Designing a minibinder for an actinomycete regulator domain

The surface covered by this binder is mostly helical, with adjoining loops, and mixes hydrophobic side chains with polar and charged ones. It belongs to an HTH-type transcriptional regulator MT1864/Rv1816-like C-terminal domain-containing protein from Actinomycetes. All structures and binding effects described here are model predictions, not experimental findings.

Target sequence, possibly a single domain of the protein: MRQEGFTRLAHRLAEVRPSADPVRDLTALVSAYLGNALEHPDLYRVMFDANFEPEDAKAADDTLEYLVQAAERGRRDGRYREDVVALELATQSWAIAHGVVSLVANGPLPRGTLDHGAALLTALFVSVGDQPRRCHRSVRRGWRLPA

Starting binder, 76 residues: MSEEELRELGERVRERFESADELLLSALRELIRGSGSPESRERFDRALDFFVEAFQEFRDFHMRVIEYRMRRRRES

Computed backbone of the complex, before any changes:
């Protein structure tokens, strides 16, 4: 059951088509995480609570790796500062998605709260070196909330 | 490290991560509901840093569990 949840998330993340824009790509991966959690809130809760099980840790790391690779491309392509640690940026991006979805799915905040995720990602990416106007465009293009 | 020591470490890591999660959600809620004040943004940034640290401790703990289990298998 928990393994099925991580497999579903990994499949969802794998469907994000890479582009020439690594900031757009990282944003799209965060959006896919959000969408998966919103579509399957009970499964998401089980997956999050089970993060401390060793047999599930590898599956969780594999899903995070999609974000790490996009963050590394952003660093390598010069969007982020060269000293950025891709794992840290990926974890921060994931934590924003987790926080926003938790407040909406479990309450107390309304669905409109999801839109704050894009603004928070923009602020994060700028703080690690991205150019504000270019970042805003990349995030807007990558941010995809489910219907 | 003994099995009991590893279990106790796991309890501390879980407790710390749960605290980090609560702090992140509280700070994020305040940031969204507030006027976006510098104080609320700074609090969110700190909560995010704490969350990343707690997550790193979680990853480190899982590596220790994996190493412990592999060592036991080799010794049995």
């Amino acid at each position: 059951m928990r393994q099925e949840g991580f497999t579903r998330l990994a499949h969802r993340l794998a469907e994000v088509r890479p582009s020439a824009d690594p900031v757009r790509d990282l944003t799209a991966l965060v959006s896919a995480y959000l969408g998966n959690a919103l579509e399957h809130p009970d499964l998401y809760r089980v997956m999050f609570d089970a993060n401390f099980e060793p047999e599930d840790a590898k599956a969780a790391d594999d899903t995070l790796e999609y974000l790490v690779q996009a963050a590394e491309r952003g660093r390598r392509d010069g969007r982020y500062r060269e000293d950025v640690v891709a794992l840290e940026l990926a974890t921060q991006s994931w934590a924003i998605a987790h926080g926003v979805v938790s407040l909406v799915a479990n309450g107390p905040l309304p669905r409109g709260t999801l839109d704050h995720g894009a603004a928070l990602l923009t602020a994060l990416f700028v703080s690690v070196g991205d150019q504000p106007r270019r970042c805003h465009r990349s995030v807007r293009r990558g941010w995809r909330l489910p219907a | 490290m003994s099995e009991e020591e590893l279990r106790e470490l796991g309890e501390r890591v879980r407790e710390r991560f749960e605290s980090a999660d609560e702090l992140l959600l509280s700070a994020l809620r305040e940031l969204i509901r507030g006027s976006g004040s510098p104080e609320s943004r700074e609090r969110f940034d700190r909560a995010l840093d704490f969350f990343v640290e707690a997550f790193q401790e979680f990853r480190d703990f899982h590596m220790r569990v994996i190493e412990y289990r592999m060592r036991r298998r080799r010794e049995s």

The binder began with two helices against the target. Helix 1 presented Leu24, Leu25, Leu28 and Ile32, and helix 2 presented Leu48, Phe51, Val52, Phe55, Phe58, Arg59 and His62, among others. Each step mutated the best design so far, and only improvements were carried forward. Residues belong to the binder unless identified as the target's.

Step 1 was p.Phe58Leu, in helix 2, and its predicted association with the target was favored over that of the starting design. The phenylalanine had rested on target Phe52, whereas leucine only grazed target Ala50, and Phe17 left target Phe48. These thinner contacts do not explain the gain. Leu58 was carried forward.

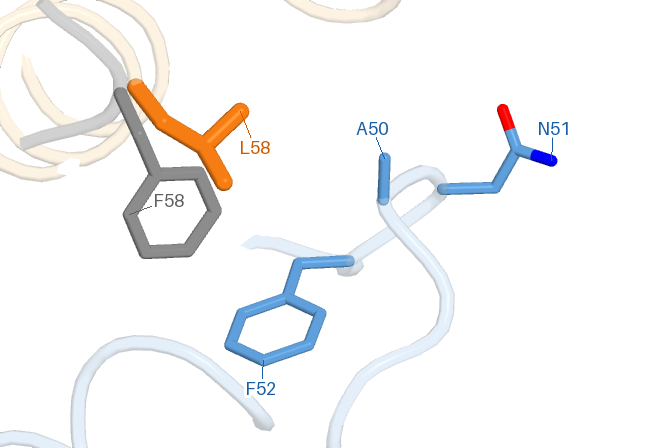
The p.Phe58Leu site near target Ala50, Asn51 and Phe52, with the old side chain gray, the new one orange and target residues blue. Only one of the repeated predictions is pictured each time, with dashes for its possible hydrogen bonds; the text goes by what most predictions agree on, which may be fewer bonds.

In the p.Arg14Thr variant of step 2, the binder's modelled hold was essentially unchanged. Threonine stayed against target Ala50 but lost arginine's hydrogen bond to target Asn51, suggesting that this bond from helix 1 mattered little. Arg14 stayed.

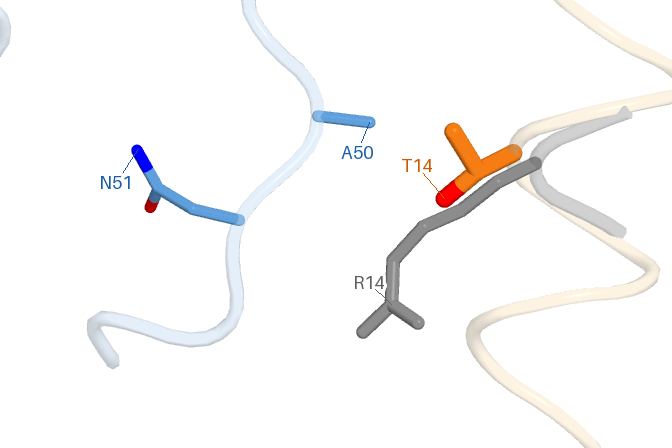
The p.Arg14Thr site beside target Ala50 and Asn51.

Step 3 introduced p.Phe55Val, and predicted affinity fell sharply. The ring had lain against target Thr91 and Trp94. Valine met target Thr91, Gln92 and Ala95 in a shifted pose, and Ile32 lost target Leu109. A short, branched side chain probably could not fill the space beside the tryptophan.

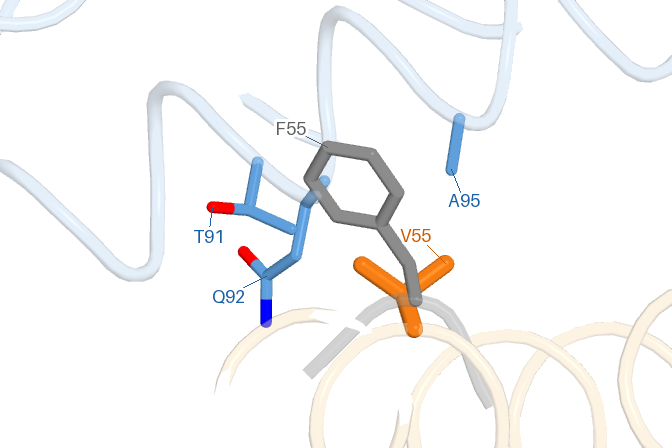
The p.Phe55Val site with target Thr91, Gln92 and Ala95, the old binder laid onto the new pose.

For p.Ile32Glu, step 4, the computed verdict on binding was much worse. Isoleucine had nestled against target Leu109 and His116, and the variant could not be placed reliably. Burying a carboxylate at this largely nonpolar spot would plausibly be costly.

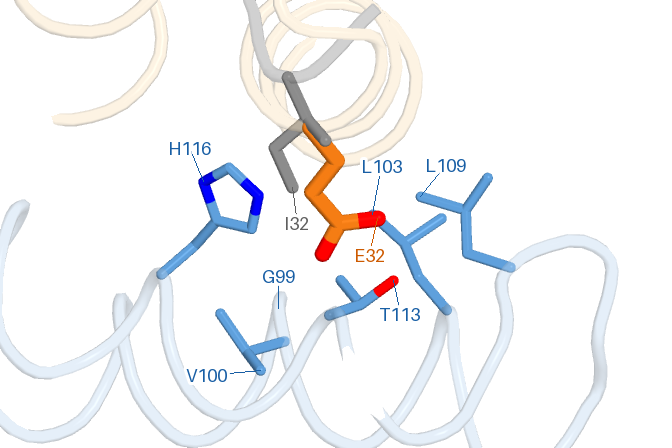
The p.Ile32Glu variant laid onto the earlier pose, near target Leu103, Leu109, Thr113 and His116.

Step 5 compared p.Leu24Gln/p.Phe51Val/p.Val52Tyr/p.Arg59Asn with the best design so far, and the computed outcome was strongly negative. Leu24 had brushed target Ala95 and His98, Phe51 had covered target Trp94, Ala95 and His98, Val52 had met target Thr91 and Gln92, and Arg59 had formed a salt bridge with target Asp61. No dependable pose emerged. Lost packing, crowding and lost charge pairing could all have contributed.

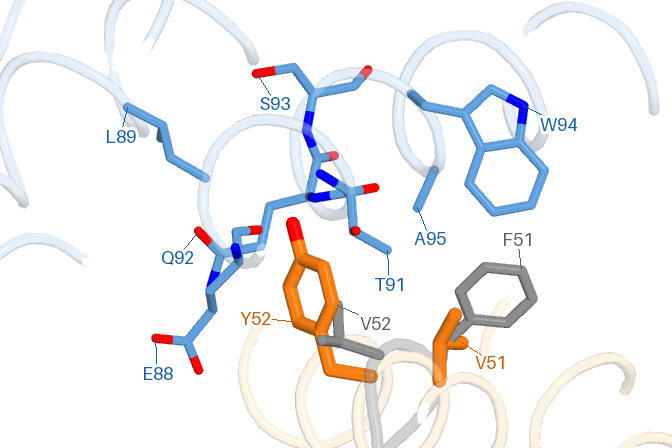
The p.Phe51Val/p.Val52Tyr sites laid onto the earlier pose, near target Thr91, Gln92, Trp94 and Ala95.

According to the prediction in step 6, p.Leu48His/p.Arg59Asp made the binder far worse at holding the target, and its placement was uncertain. A polar ring replaced the leucine lying on target Gln92, and an acid replaced the partner of target Asp61. Charge repulsion is a reasonable suspect, although neither mutation was tested alone.

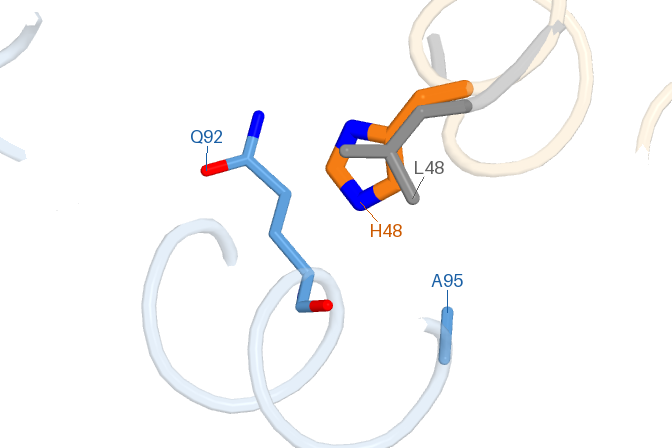
The p.Leu48His site laid onto the earlier pose, beside target Gln92 and Ala95.

For the binder carrying p.Leu25Ile/p.Phe44Tyr in step 7, predicted association was heavily disfavored. Leu25 had spanned target Gly99, Ser102 and Leu103, but isoleucine missed the glycine. Phe44 had skimmed target Ile96 and Leu120, and tyrosine skimmed only the former. Branching nearer the backbone may have spoiled the fit at position 25, or the added hydroxyl may have suited its nonpolar surroundings poorly.

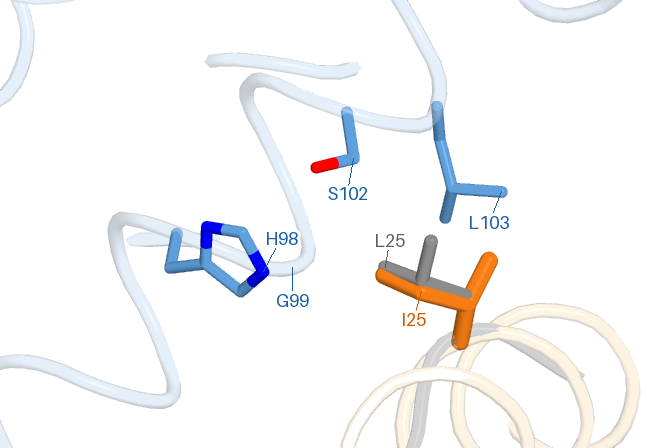
The p.Leu25Ile site with target His98, Gly99, Ser102 and Leu103.

In the p.Arg41Lys/p.Arg59Glu variant of step 8, the modelled hold was much weaker, with no trustworthy pose. Arg41 had only grazed target Ala123, and lysine preserved its charge. The charge reversal at position 59, which had paired with target Asp61 and leaned on target Leu87, was therefore the likelier cause.

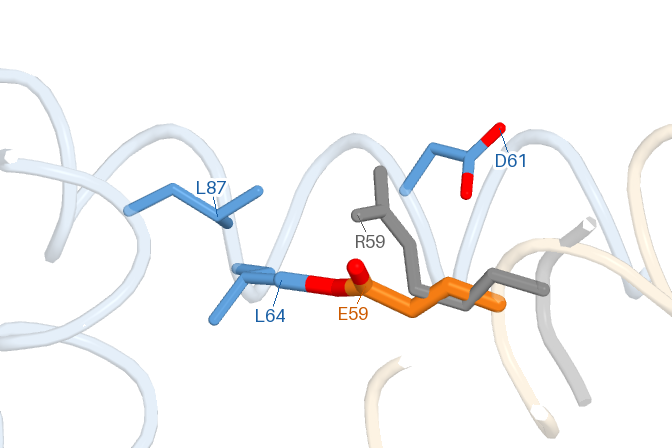
The p.Arg59Glu site with target Asp61, Leu64 and Leu87.

Step 9 introduced p.Asp45His/p.Phe55Tyr, and predicted affinity rose. Position 45 had no lasting target contact in either form. Tyr55 kept the ring against target Thr91 and Trp94 while adding packing and a hydrogen bond to target Asn51, and Arg14 now bonded to the backbone of target Phe52. The contacts point toward tyrosine without isolating its contribution. Both mutations were carried forward.

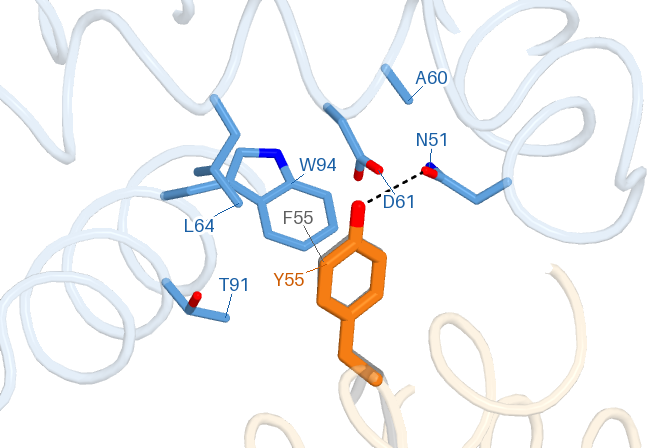
The p.Phe55Tyr site among target Asn51, Leu64, Thr91 and Trp94.

For p.Tyr55Leu/p.Gln56Val, step 10, computed binding worsened greatly. Leucine still reached target Thr91 and Trp94 but lost target Asn51, while valine gave up glutamine's faint touch on target Leu87. Together with step 3, this suggested that position 55 needs an aromatic ring beyond simple hydrophobicity.

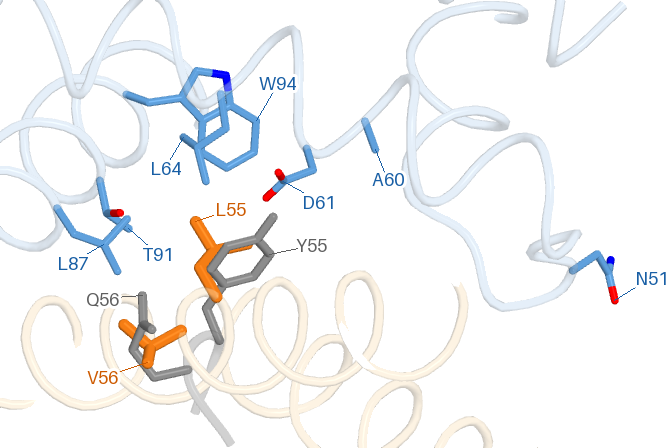
The p.Tyr55Leu/p.Gln56Val sites near target Asn51, Leu87, Thr91 and Trp94.

Step 11 tested the reversion p.Leu58Phe, and the computed outcome was negative for binding. Leucine had lightly touched target Asn51. The ring settled on target Ala50 and Phe52, while Arg14 and Phe17 both lost target Phe52. A bulky residue here may compete with its neighbors for the same surface.

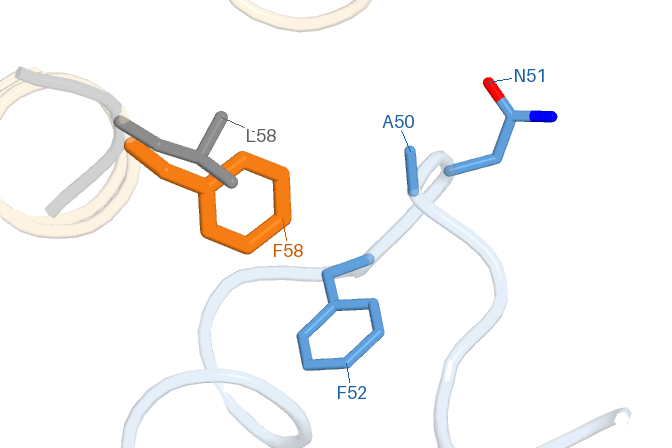
The p.Leu58Phe site beside target Ala50, Asn51 and Phe52.

According to the prediction in step 12, p.Phe61Tyr/p.His62Arg left the binder about as good at holding the target. Position 61 made no persistent contact. Arg62 gained a salt bridge to target Asp61 and a hydrogen bond to the backbone of target Asn51, but gave up histidine's packing on target Phe52 and Glu53. Gains and losses may have cancelled, and the pair was not kept.

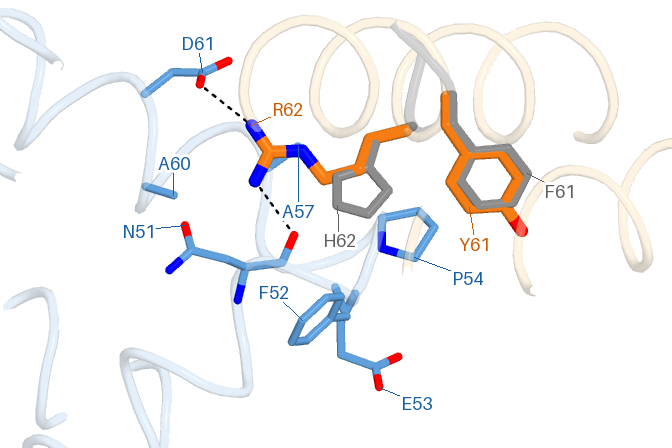
The p.Phe61Tyr/p.His62Arg sites near target Asn51, Phe52, Pro54, Ala57 and Asp61.

With p.Glu18Asp/p.Arg29Leu/p.Leu58Phe/p.His62Arg in step 13, predicted association was on par with the best design so far, which stayed in place. The shorter Asp18 lost target Phe52, which Phe58 now touched, and Arg62 again paired with target Asp61. Leu29 extended its position's contact from target Leu103 to target Pro108 and Leu109. Something in the set apparently offset the cost of Phe58.

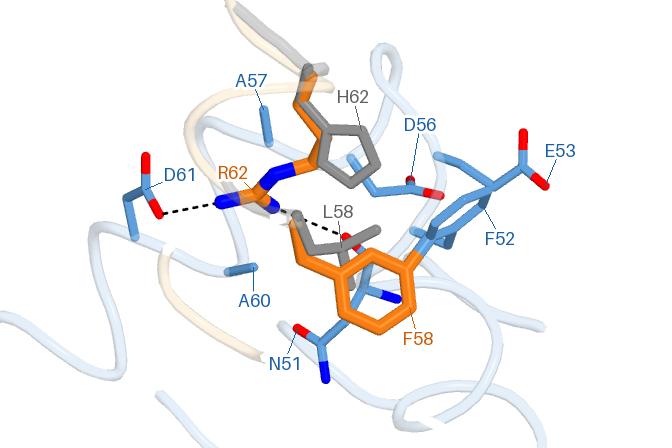
The p.Leu58Phe/p.His62Arg sites near target Asn51, Phe52, Ala57 and Asp61.

In the p.Arg14Glu/p.Leu28Phe variant of step 14, the modelled hold was far weaker. Glu14 touched target Ala50 and lost arginine's bond to the backbone of target Phe52. Phe28 kept leucine's contacts with target Gly99, Val100 and Leu103 and added target Ile96 and Leu120. More contact need not mean a better fit: the ring may have crowded the interface, or glutamate may have been repelled by the acidic stretch around target Glu53.

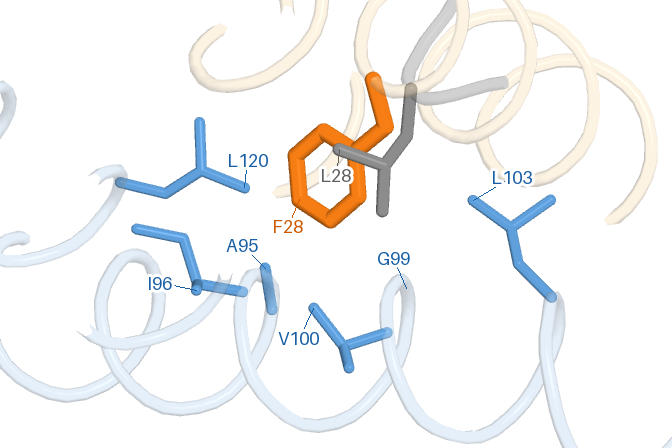
The p.Leu28Phe site among target Ile96, Gly99, Val100, Leu103 and Leu120.

Step 15 introduced p.Arg33Glu/p.Phe44Tyr/p.Arg59Lys/p.His62Trp, and predicted affinity went down. Glu33 still met target Leu109, Tyr44 rested on target Leu120, and Lys59 preserved the salt bridge to target Asp61. Trp62 kept target Pro54 and Ala57, but positions 14, 17 and 62 all lost target Phe52. That loss may have mattered, though no single mutation can be blamed.

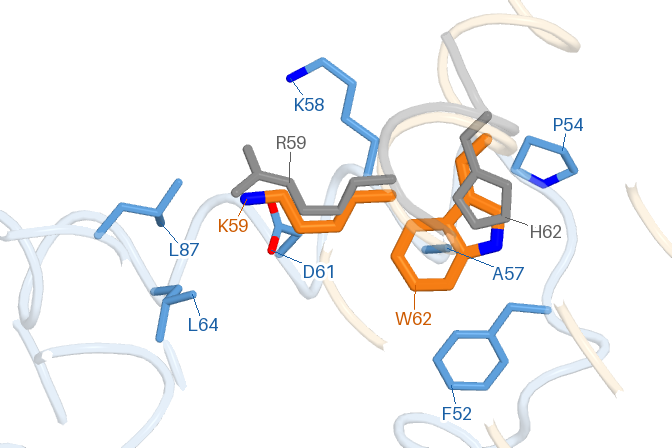
The p.Arg59Lys/p.His62Trp sites near target Phe52, Pro54, Ala57 and Asp61.

According to the prediction in step 16, p.Leu48Phe/p.Phe51Ala made the binder much worse at holding the target, and no convincing placement was found. Alanine removed the ring covering target Trp94, Ala95 and His98. A new ring at position 48, where leucine had met target Gln92, did not compensate and may itself have been too large.

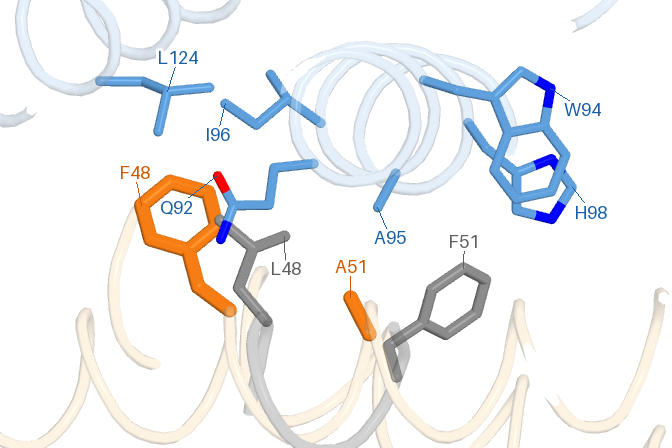
The p.Leu48Phe/p.Phe51Ala sites near target Gln92, Trp94, Ala95 and His98.

For the binder carrying p.Leu24Phe/p.Leu25Asn in step 17, predicted association was disfavored. Phe24 kept target Ala95 and added target Gly99, but Asn25 only skimmed target Gly99, Ser102 and Leu103, where leucine had sat closely. As in step 7, looser packing at position 25 was a plausible cause.

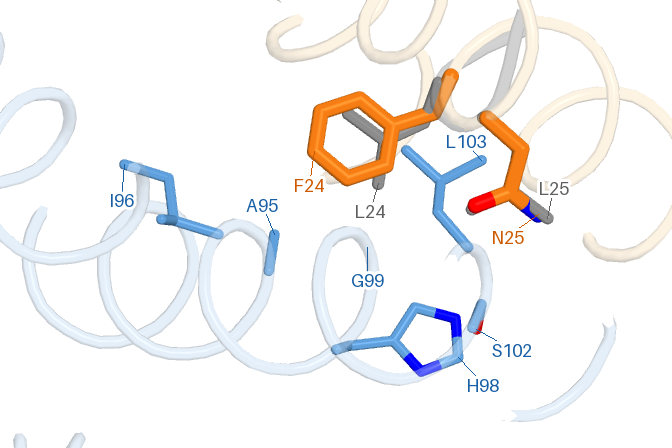
The p.Leu24Phe/p.Leu25Asn sites near target Ala95, Gly99, Ser102 and Leu103.

In the p.Leu28Ile variant of step 18, the modelled hold was about the same. Isoleucine retained target Gly99 and Leu103 and traded target Val100 for target Leu120, so the site seemed to accept either aliphatic shape. Leu28 stayed.

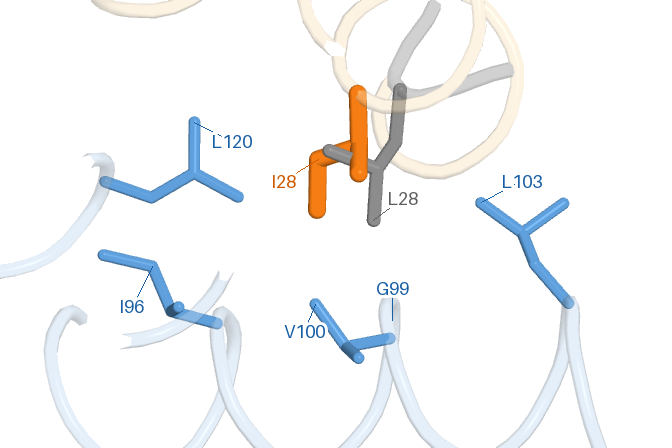
The p.Leu28Ile site among target Gly99, Val100, Leu103 and Leu120.

Step 19 introduced p.Phe17Met/p.Arg29Leu/p.Val52Ala/p.Phe61Tyr, and predicted affinity went up. Met17 kept target Phe52 but released target Phe48. Leu29 again added target Pro108 and Leu109, Ala52 kept target Thr91 while leaving target Glu88 and Gln92, and Tyr61 brushed target Pro54. Elsewhere, Leu31 and Phe44 settled against target Leu120. Broader hydrophobic packing may explain the gain, but the credit belongs to the set, and all four were kept.

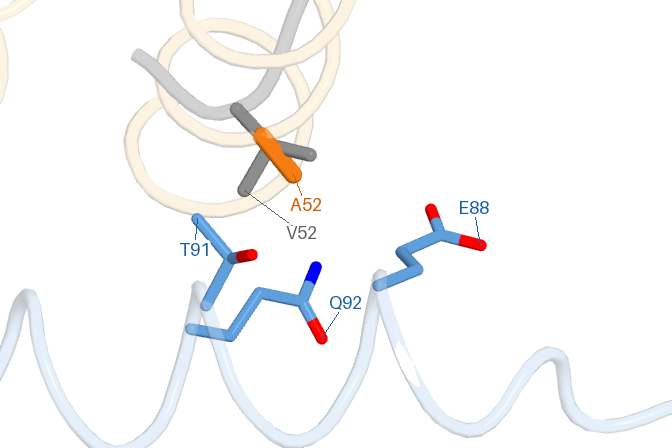
The p.Val52Ala site beside target Glu88, Thr91 and Gln92.

The best design overall carried p.Phe17Met/p.Arg29Leu/p.Asp45His/p.Val52Ala/p.Phe55Tyr/p.Phe58Leu/p.Phe61Tyr. It was predicted to bind far better than the start, with a confidently modelled interface.

Final sequence: MSEEELRELGERVRERMESADELLLSALLELIRGSGSPESRERFHRALDFFAEAYQELRDYHMRVIEYRMRRRRES

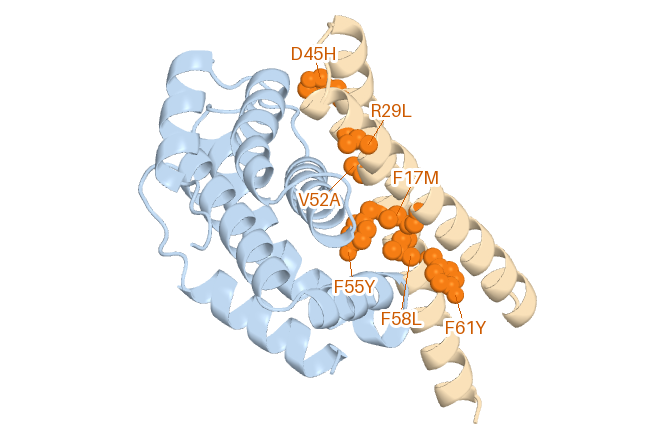
The final complex, with the target pale blue, the binder pale orange and side chains that differ from the start as orange spheres.

On helix 1, the predictions favor aliphatic side chains over target Gly99, Leu103 and Leu109: leucine at 25, leucine or isoleucine at 28, isoleucine at 32 and possibly leucine at 29. On helix 2, they favor aromatic rings at 51 and 55 against target Thr91 and Trp94. Tyrosine occupied 55 in the best designs, although its hydrogen bond to target Asn51 did not appear in the final model. They also favor leucine over phenylalanine at 58 and a positive charge at 59 facing target Asp61, and they allow a small residue at 52. They argue against an acid at 32 or 59, removal of the ring at 51 or 55, and perhaps extra bulk at 28, 48 or 52. Single mutations support the preferences at 32, 55 and 58 and the tolerance at 28, while the rest is inferred from mutations made together.